Client: What are the target and the starting binder?

Consultant: The target is a DUF1499 domain-containing protein from Gammaproteobacteria, possibly just one domain of it: MGHDNGKLKALSKKPNAVSTQADDEERRVRPWPFKADQTTTRAAILDAVKAYGGAEVITVEDDYVYVVFTTAKMHFHDDVEFYLDSEAQQVHFRSASRAGYSDMGLNRQRYEKLTELYTQAEV

The starting design is a 63-residue helical minibinder: MREVLIRVFELLLKWGINGSDDALEEAQFVFNKFIDENPELAEEMNKIVKPMYRFAKRIRELR

Client: Where does it sit?

Consultant: Its second and third helices lie against two stretches of the target, T71 to F76 and the loop from G100 to G105. All structures and outcomes here come from computational prediction, not from experiment. Each design makes substitutions in the binder and is compared with the running best, initially the starting design. They carry forward only if it takes over that role.

Client: What happens with L24->M/N32->D/Y53->H?

Consultant: Binder L24 and Y53 rest against target M104, while N32 hydrogen-bonds to the backbone of target Y101 and S102. The modelled interface deteriorates sharply, leaving no reliable placement for the binder. Aspartate lacks asparagine's side-chain hydrogen-bond donor, which may matter, but the three substitutions cannot be separated.

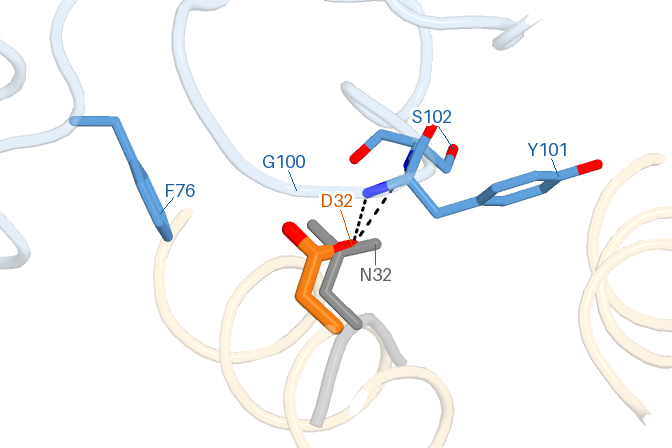
N32->D near target G100, Y101 and S102, with the old side chain gray, the new one orange and target residues blue. In every panel, a dashed line is a polar contact in that particular model; some don't hold up in repeat predictions, and the text doesn't count them.

Client: And E25->D/Q28->R, in the second helix?

Consultant: Binder E25 hydrogen-bonds to target T71 and the backbone of A72 to M74. Q28 lies against target F76, D103 and M104 and bonds to the S102 backbone. This is a far better predicted binder and becomes the running best. D25 keeps all those bonds but the one to A72, and nestles against target M74. R28 trades its backbone bond for a salt bridge with target D78 and a hydrogen bond to S97, while binder F29 reaches target F76. Either substitution could be responsible.

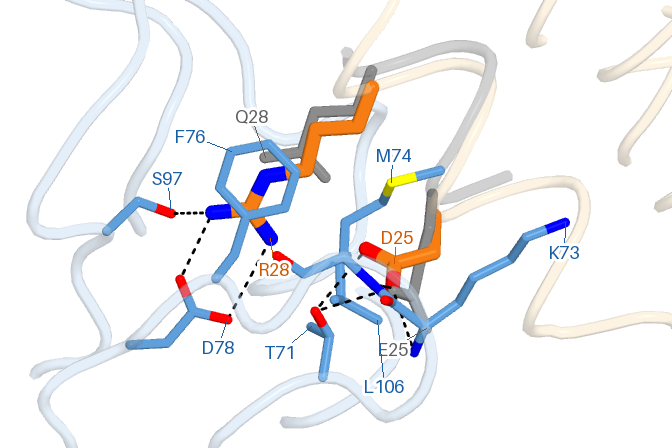
E25->D/Q28->R with target T71, K73, M74, F76, D78 and S97.

Client: How does L12->Y/L24->R/D25->E fare?

Consultant: Binder L12, in the first helix, only grazes target M104, L24 leans on it, and D25 holds the T71 stretch. The modelled interface deteriorates greatly. Y12 reaches M104, but R24 leaves it to hydrogen-bond with target Q109, and binder F29 and V49 lose their hydrophobic contacts. A charge at position 24 may disturb that packing, though it is not tested alone.

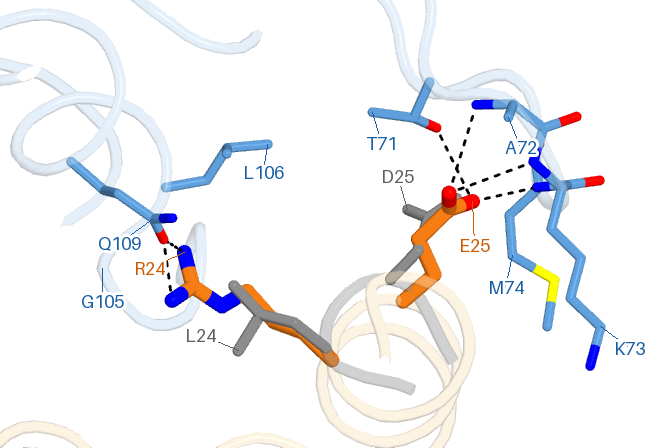
D25->E/L24->R with target T71, K73, M74, L106 and Q109.

Client: What about L12->F/D21->E/E26->A?

Consultant: Binder L12 and D21 just brush target M104 and Q109, respectively. Binder E26 forms a salt bridge with target K73 and touches M74. The result is a poorer predicted binder. F12 meets M104 and E21 bonds to target Y52, but A26 cannot make the salt bridge, and binder L24 and V49 come off M104. Those losses may outweigh the gains.

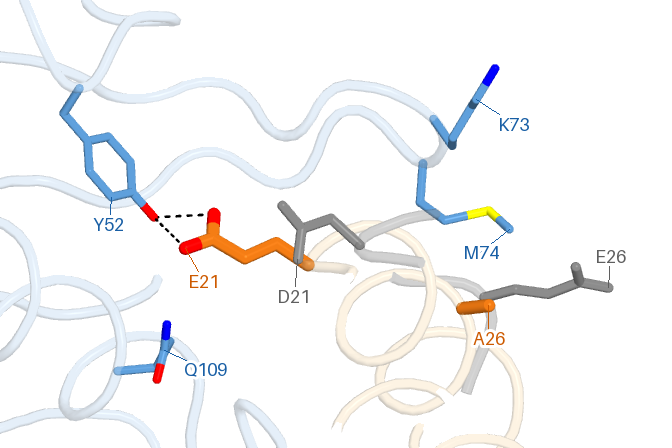
D21->E/E26->A with target Y52, K73, M74 and Q109.

Client: What comes of L24->E/F29->Y?

Consultant: Both are hydrophobic contacts, binder L24 with target M104 and F29 with target M74 and F76. Here the modelled interface deteriorates badly. E24 scarcely reaches M104, and Y29 exchanges M74 for target H75. Adding polarity at greasy contacts is a plausible cause, with either substitution or both to blame.

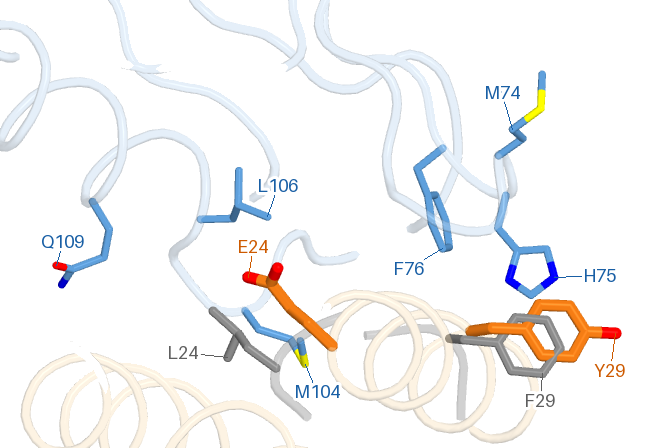
F29->Y/L24->E with target M74, H75, F76, M104 and L106.

Client: And D25->E by itself?

Consultant: Binder D25 bonds to target T71 and the backbone of K73 and M74. Lengthening it by one carbon gives a poorer predicted binder. E25 keeps those bonds and adds one to the A72 backbone, but no longer packs against M74. The shorter acid probably fits more snugly, which suggests it contributed to the earlier gain with R28.

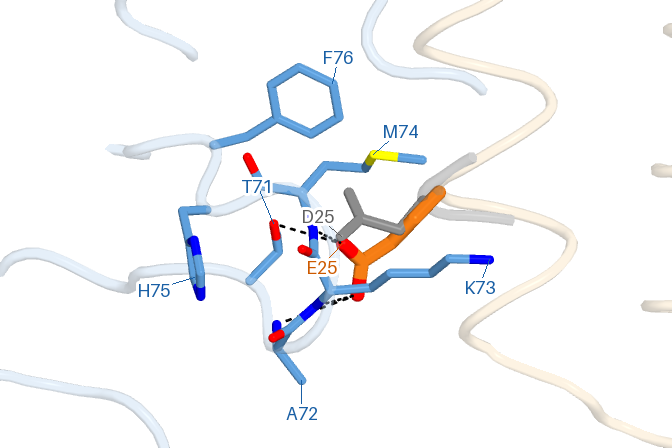
D25->E with target T71, A72, K73 and M74.

Client: What does N46->H do?

Consultant: Binder N46, in the third helix, lies against target Y101. The modelled interface is essentially unchanged, so N46 stays. Histidine keeps Y101 and also touches target P15, but an added contact need not bring a predicted gain.

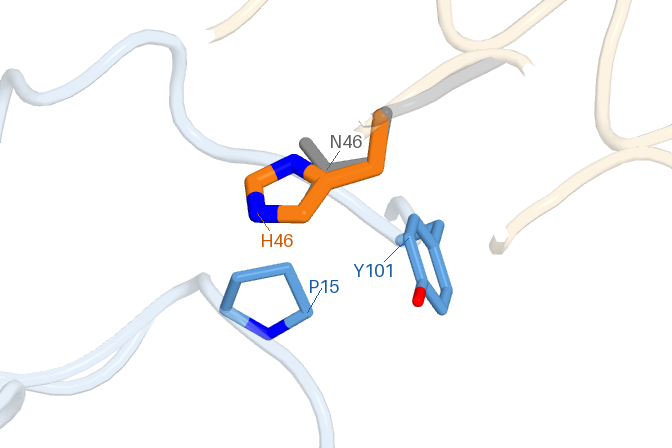
N46->H with target P15 and Y101.

Client: How about D21->P/D25->E?

Consultant: Binder D21 is marginally in touch with target Q109, and D25 grips the T71 stretch. The modelled interface deteriorates. P21 makes no consistent contact, and E25 again loses its packing against target M74. Since D25->E alone is a setback, the proline need not be at fault.

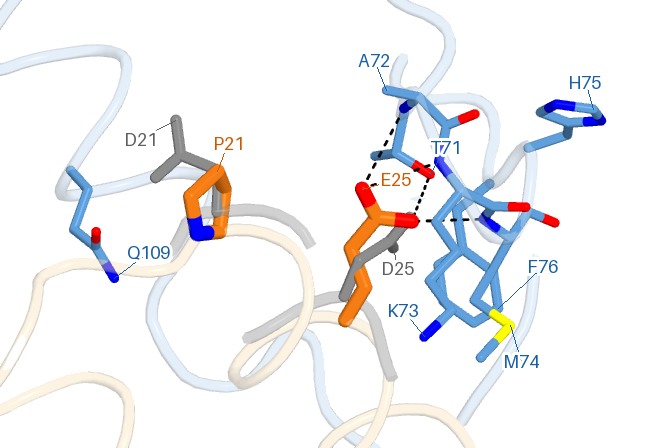
D25->E/D21->P with target T71, K73, M74 and Q109.

Client: And L12->Y on its own?

Consultant: Binder L12 hardly reaches target M104. With tyrosine the modelled interface improves, making this the running best. Y12 packs against M104 and hydrogen-bonds to its backbone, so the ring and hydroxyl probably both help. Binder L24 gains target L106 and N46 gains P15, although Y53 leaves M104. The earlier setback involving Y12 therefore likely came from the accompanying substitutions.

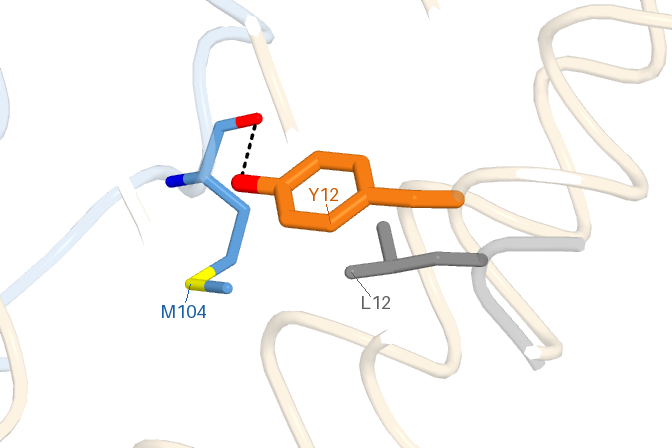
L12->Y with target M104.

Client: What is the outcome of E26->L/A42->M/K50->R?

Consultant: Binder E26 pairs with target K73, A42 sits against target Y101, and K50 pairs with the target's own E26. This is a much poorer predicted binder, with no dependable bound arrangement. Leucine cannot form the salt bridge and methionine might crowd Y101, but there are no contacts to check either idea against.

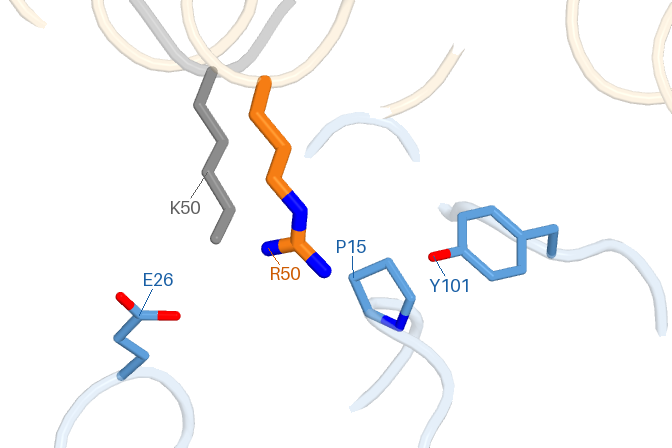
K50->R with target P15, E26 and Y101.

Client: What about R28->I/A42->S/N46->L?

Consultant: Binder R28 bonds to target D78 and S97 and lies along F76, D103, M104 and L106. A42 touches target Y101, and N46 touches both that ring and P15. The modelled interface improves, and all three enter the running best. I28 gives up the polar bonds but keeps the packing, while S42 and L46 retain their predecessors' partners. Binder E61 now lies near the like-charged target E112. Hydrophobic side chains may suit the largely nonpolar surroundings of 28 and 46, though no single substitution can claim the credit.

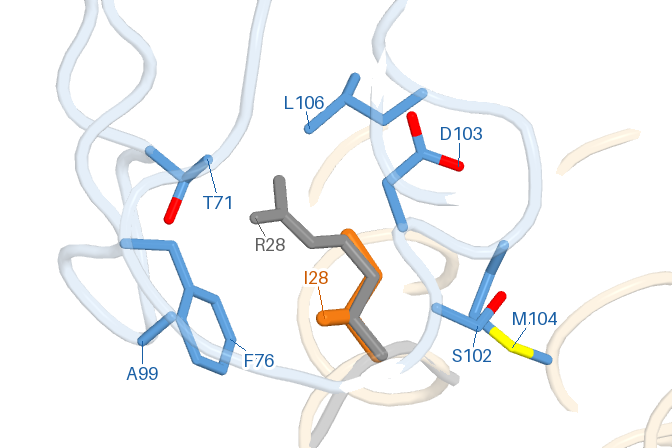
R28->I with target F76, D103, M104 and L106.

Client: How does D25->E/Y53->M turn out?

Consultant: Binder D25 still holds the T71 stretch, and Y53 now rests on target G105. The pair makes a poorer predicted binder. M53 only skims the loop, and binder F29 loses target F76. E25 keeps its M74 packing this time, so losing that contact cannot be the general explanation for glutamate's setbacks.

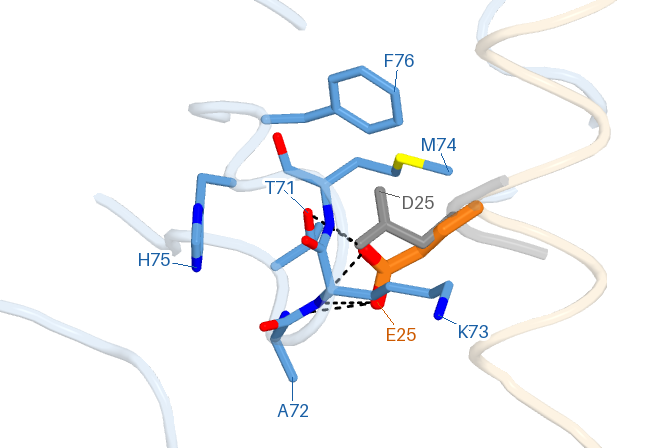
D25->E with target T71, K73, M74 and F76.

Client: And I28->V?

Consultant: Binder I28 sits among target F76, D103, M104 and L106. With one carbon removed, the modelled interface deteriorates drastically and no credible pose remains. Valine is probably too short to fill the space, since glutamine, arginine and isoleucine all reach further and all give a defined interface.

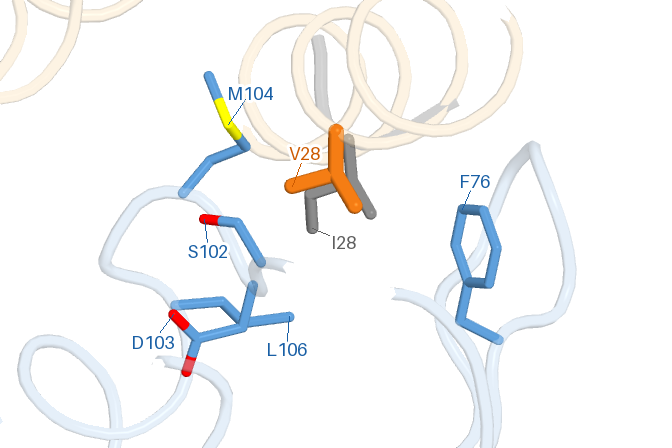
I28->V overlaid on the earlier design's pose, with target F76, D103, M104 and L106.

Client: What happens with D22->E/D25->L?

Consultant: Binder D22 touches target K73, and D25 bonds to T71 and the nearby backbone. That yields a far poorer predicted binder. E22 finds no lasting partner, L25 merely touches T71, and binder E26 and F29 both lose target M74. Leucine's side chain cannot hydrogen-bond, which likely loosens this whole edge, though E22 may contribute.

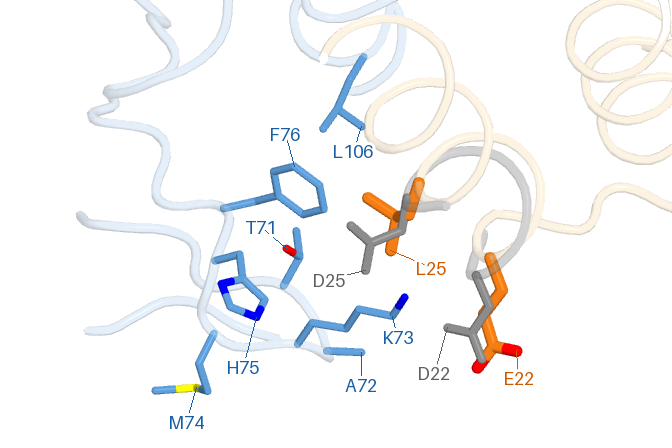
D25->L/D22->E with target T71, K73, M74 and F76.

Client: What about D25->E/E26->Q?

Consultant: Binder D25 bonds to the T71 stretch, beside the salt bridge from binder E26 to target K73. The modelled interface holds about level, and the running best stands. E25 retains the hydrogen bonds, Q26 makes no stable contact, and binder F29 loses target F76. The salt bridge looks dispensable here, but the contacts do not explain why glutamate at 25 carries no clear cost this time.

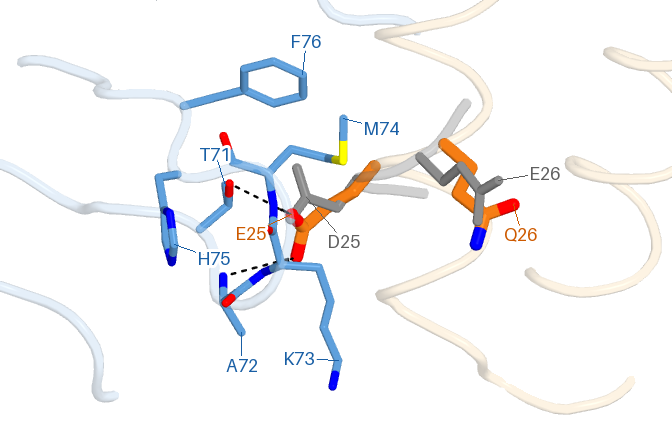
D25->E/E26->Q with target T71, K73 and M74.

Client: How does L46->F do?

Consultant: Binder L46 lies against target P15 and Y101. Phenylalanine makes it a much poorer predicted binder, which the model cannot place with confidence. Asparagine, histidine and leucine are all accommodated here, so the larger ring may simply be too bulky.

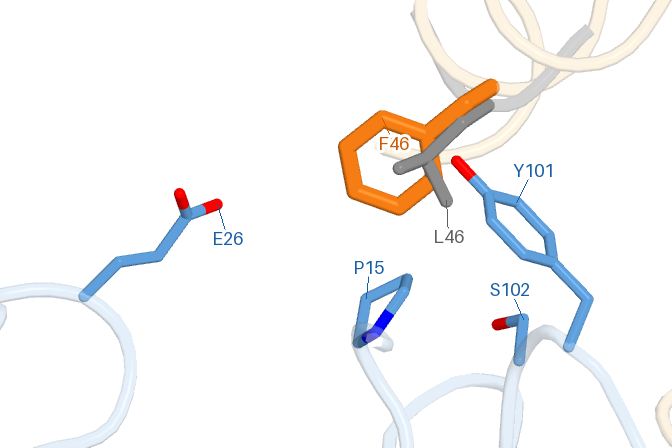
L46->F overlaid on the earlier design's pose, with target P15, E26, Y101 and S102.

Client: And F31->E?

Consultant: Binder F31, in the second helix, covers target S102 and M104. The modelled interface deteriorates severely, with no trustworthy pose. Glutamate probably removes needed hydrophobic cover and puts a charge beside the methionine.

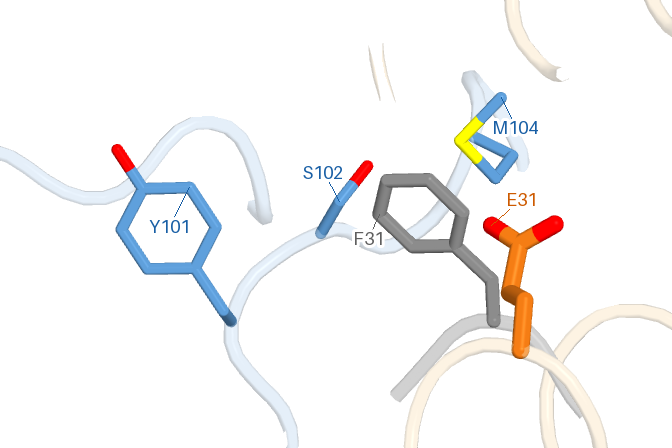
F31->E with target Y101, S102 and M104.

Client: What does K50->H/Y53->W give?

Consultant: Binder K50 forms the salt bridge with target E26, and Y53 lies on target G105. It gives a far poorer predicted binder. H50 swaps the bridge for contacts with target P15 and S102, and W53 reaches M104. Meanwhile binder D22, L24 and D25 lose packing on target K73, M104 and T71, respectively. The lost charge pair or the larger ring may shift the binder out of position.

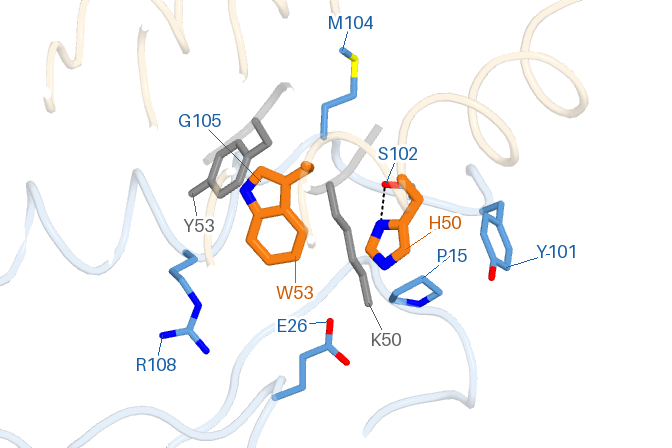
Y53->W/K50->H with target P15, E26, S102, M104 and G105.

Client: Which design comes out best overall?

Consultant: The one carrying L12->Y/E25->D/Q28->I/A42->S/N46->L relative to the start. It is a far better predicted binder, with a confidently modelled interface: MREVLIRVFELYLKWGINGSDDALDEAIFVFNKFIDENPELSEEMLKIVKPMYRFAKRIRELR

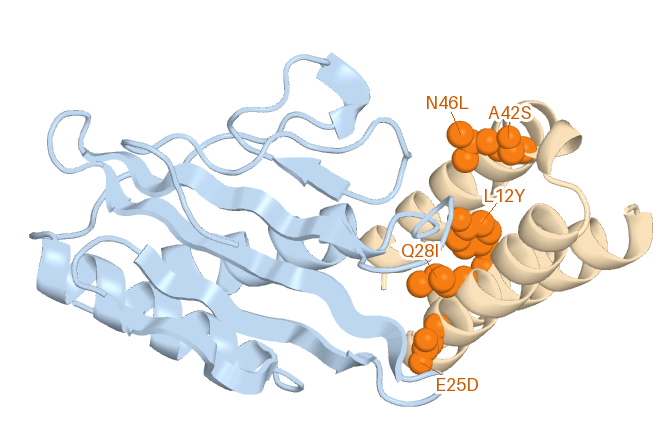
The final complex, with the target pale blue, the binder pale orange and side chains that differ from the start as orange spheres.

Client: So what does this target want from a binder?

Consultant: The predictions favor hydrophobic cover around target M104, from binder Y12, L24, I28, F31 and V49, with Y12 also bonding to the backbone. Single substitutions support tyrosine over leucine at 12, isoleucine over valine at 28, and phenylalanine over glutamate at 31. Against target P15 and Y101, binder position 46 suits a medium-sized side chain such as leucine.

At the T71 stretch they favor an acid at binder position 25, usually the shorter aspartate, with F29 against target M74 and F76. Binder N32's backbone bonds and K50's salt bridge look worth keeping, though neither is tested alone. The salt bridges to target D78 and K73 appear optional.

The predictions argue against charges at binder positions 24 and 31, shrinking 28, phenylalanine at 46, and a nonpolar residue at 25, with the evidence at 24 and 25 coming from combined substitutions.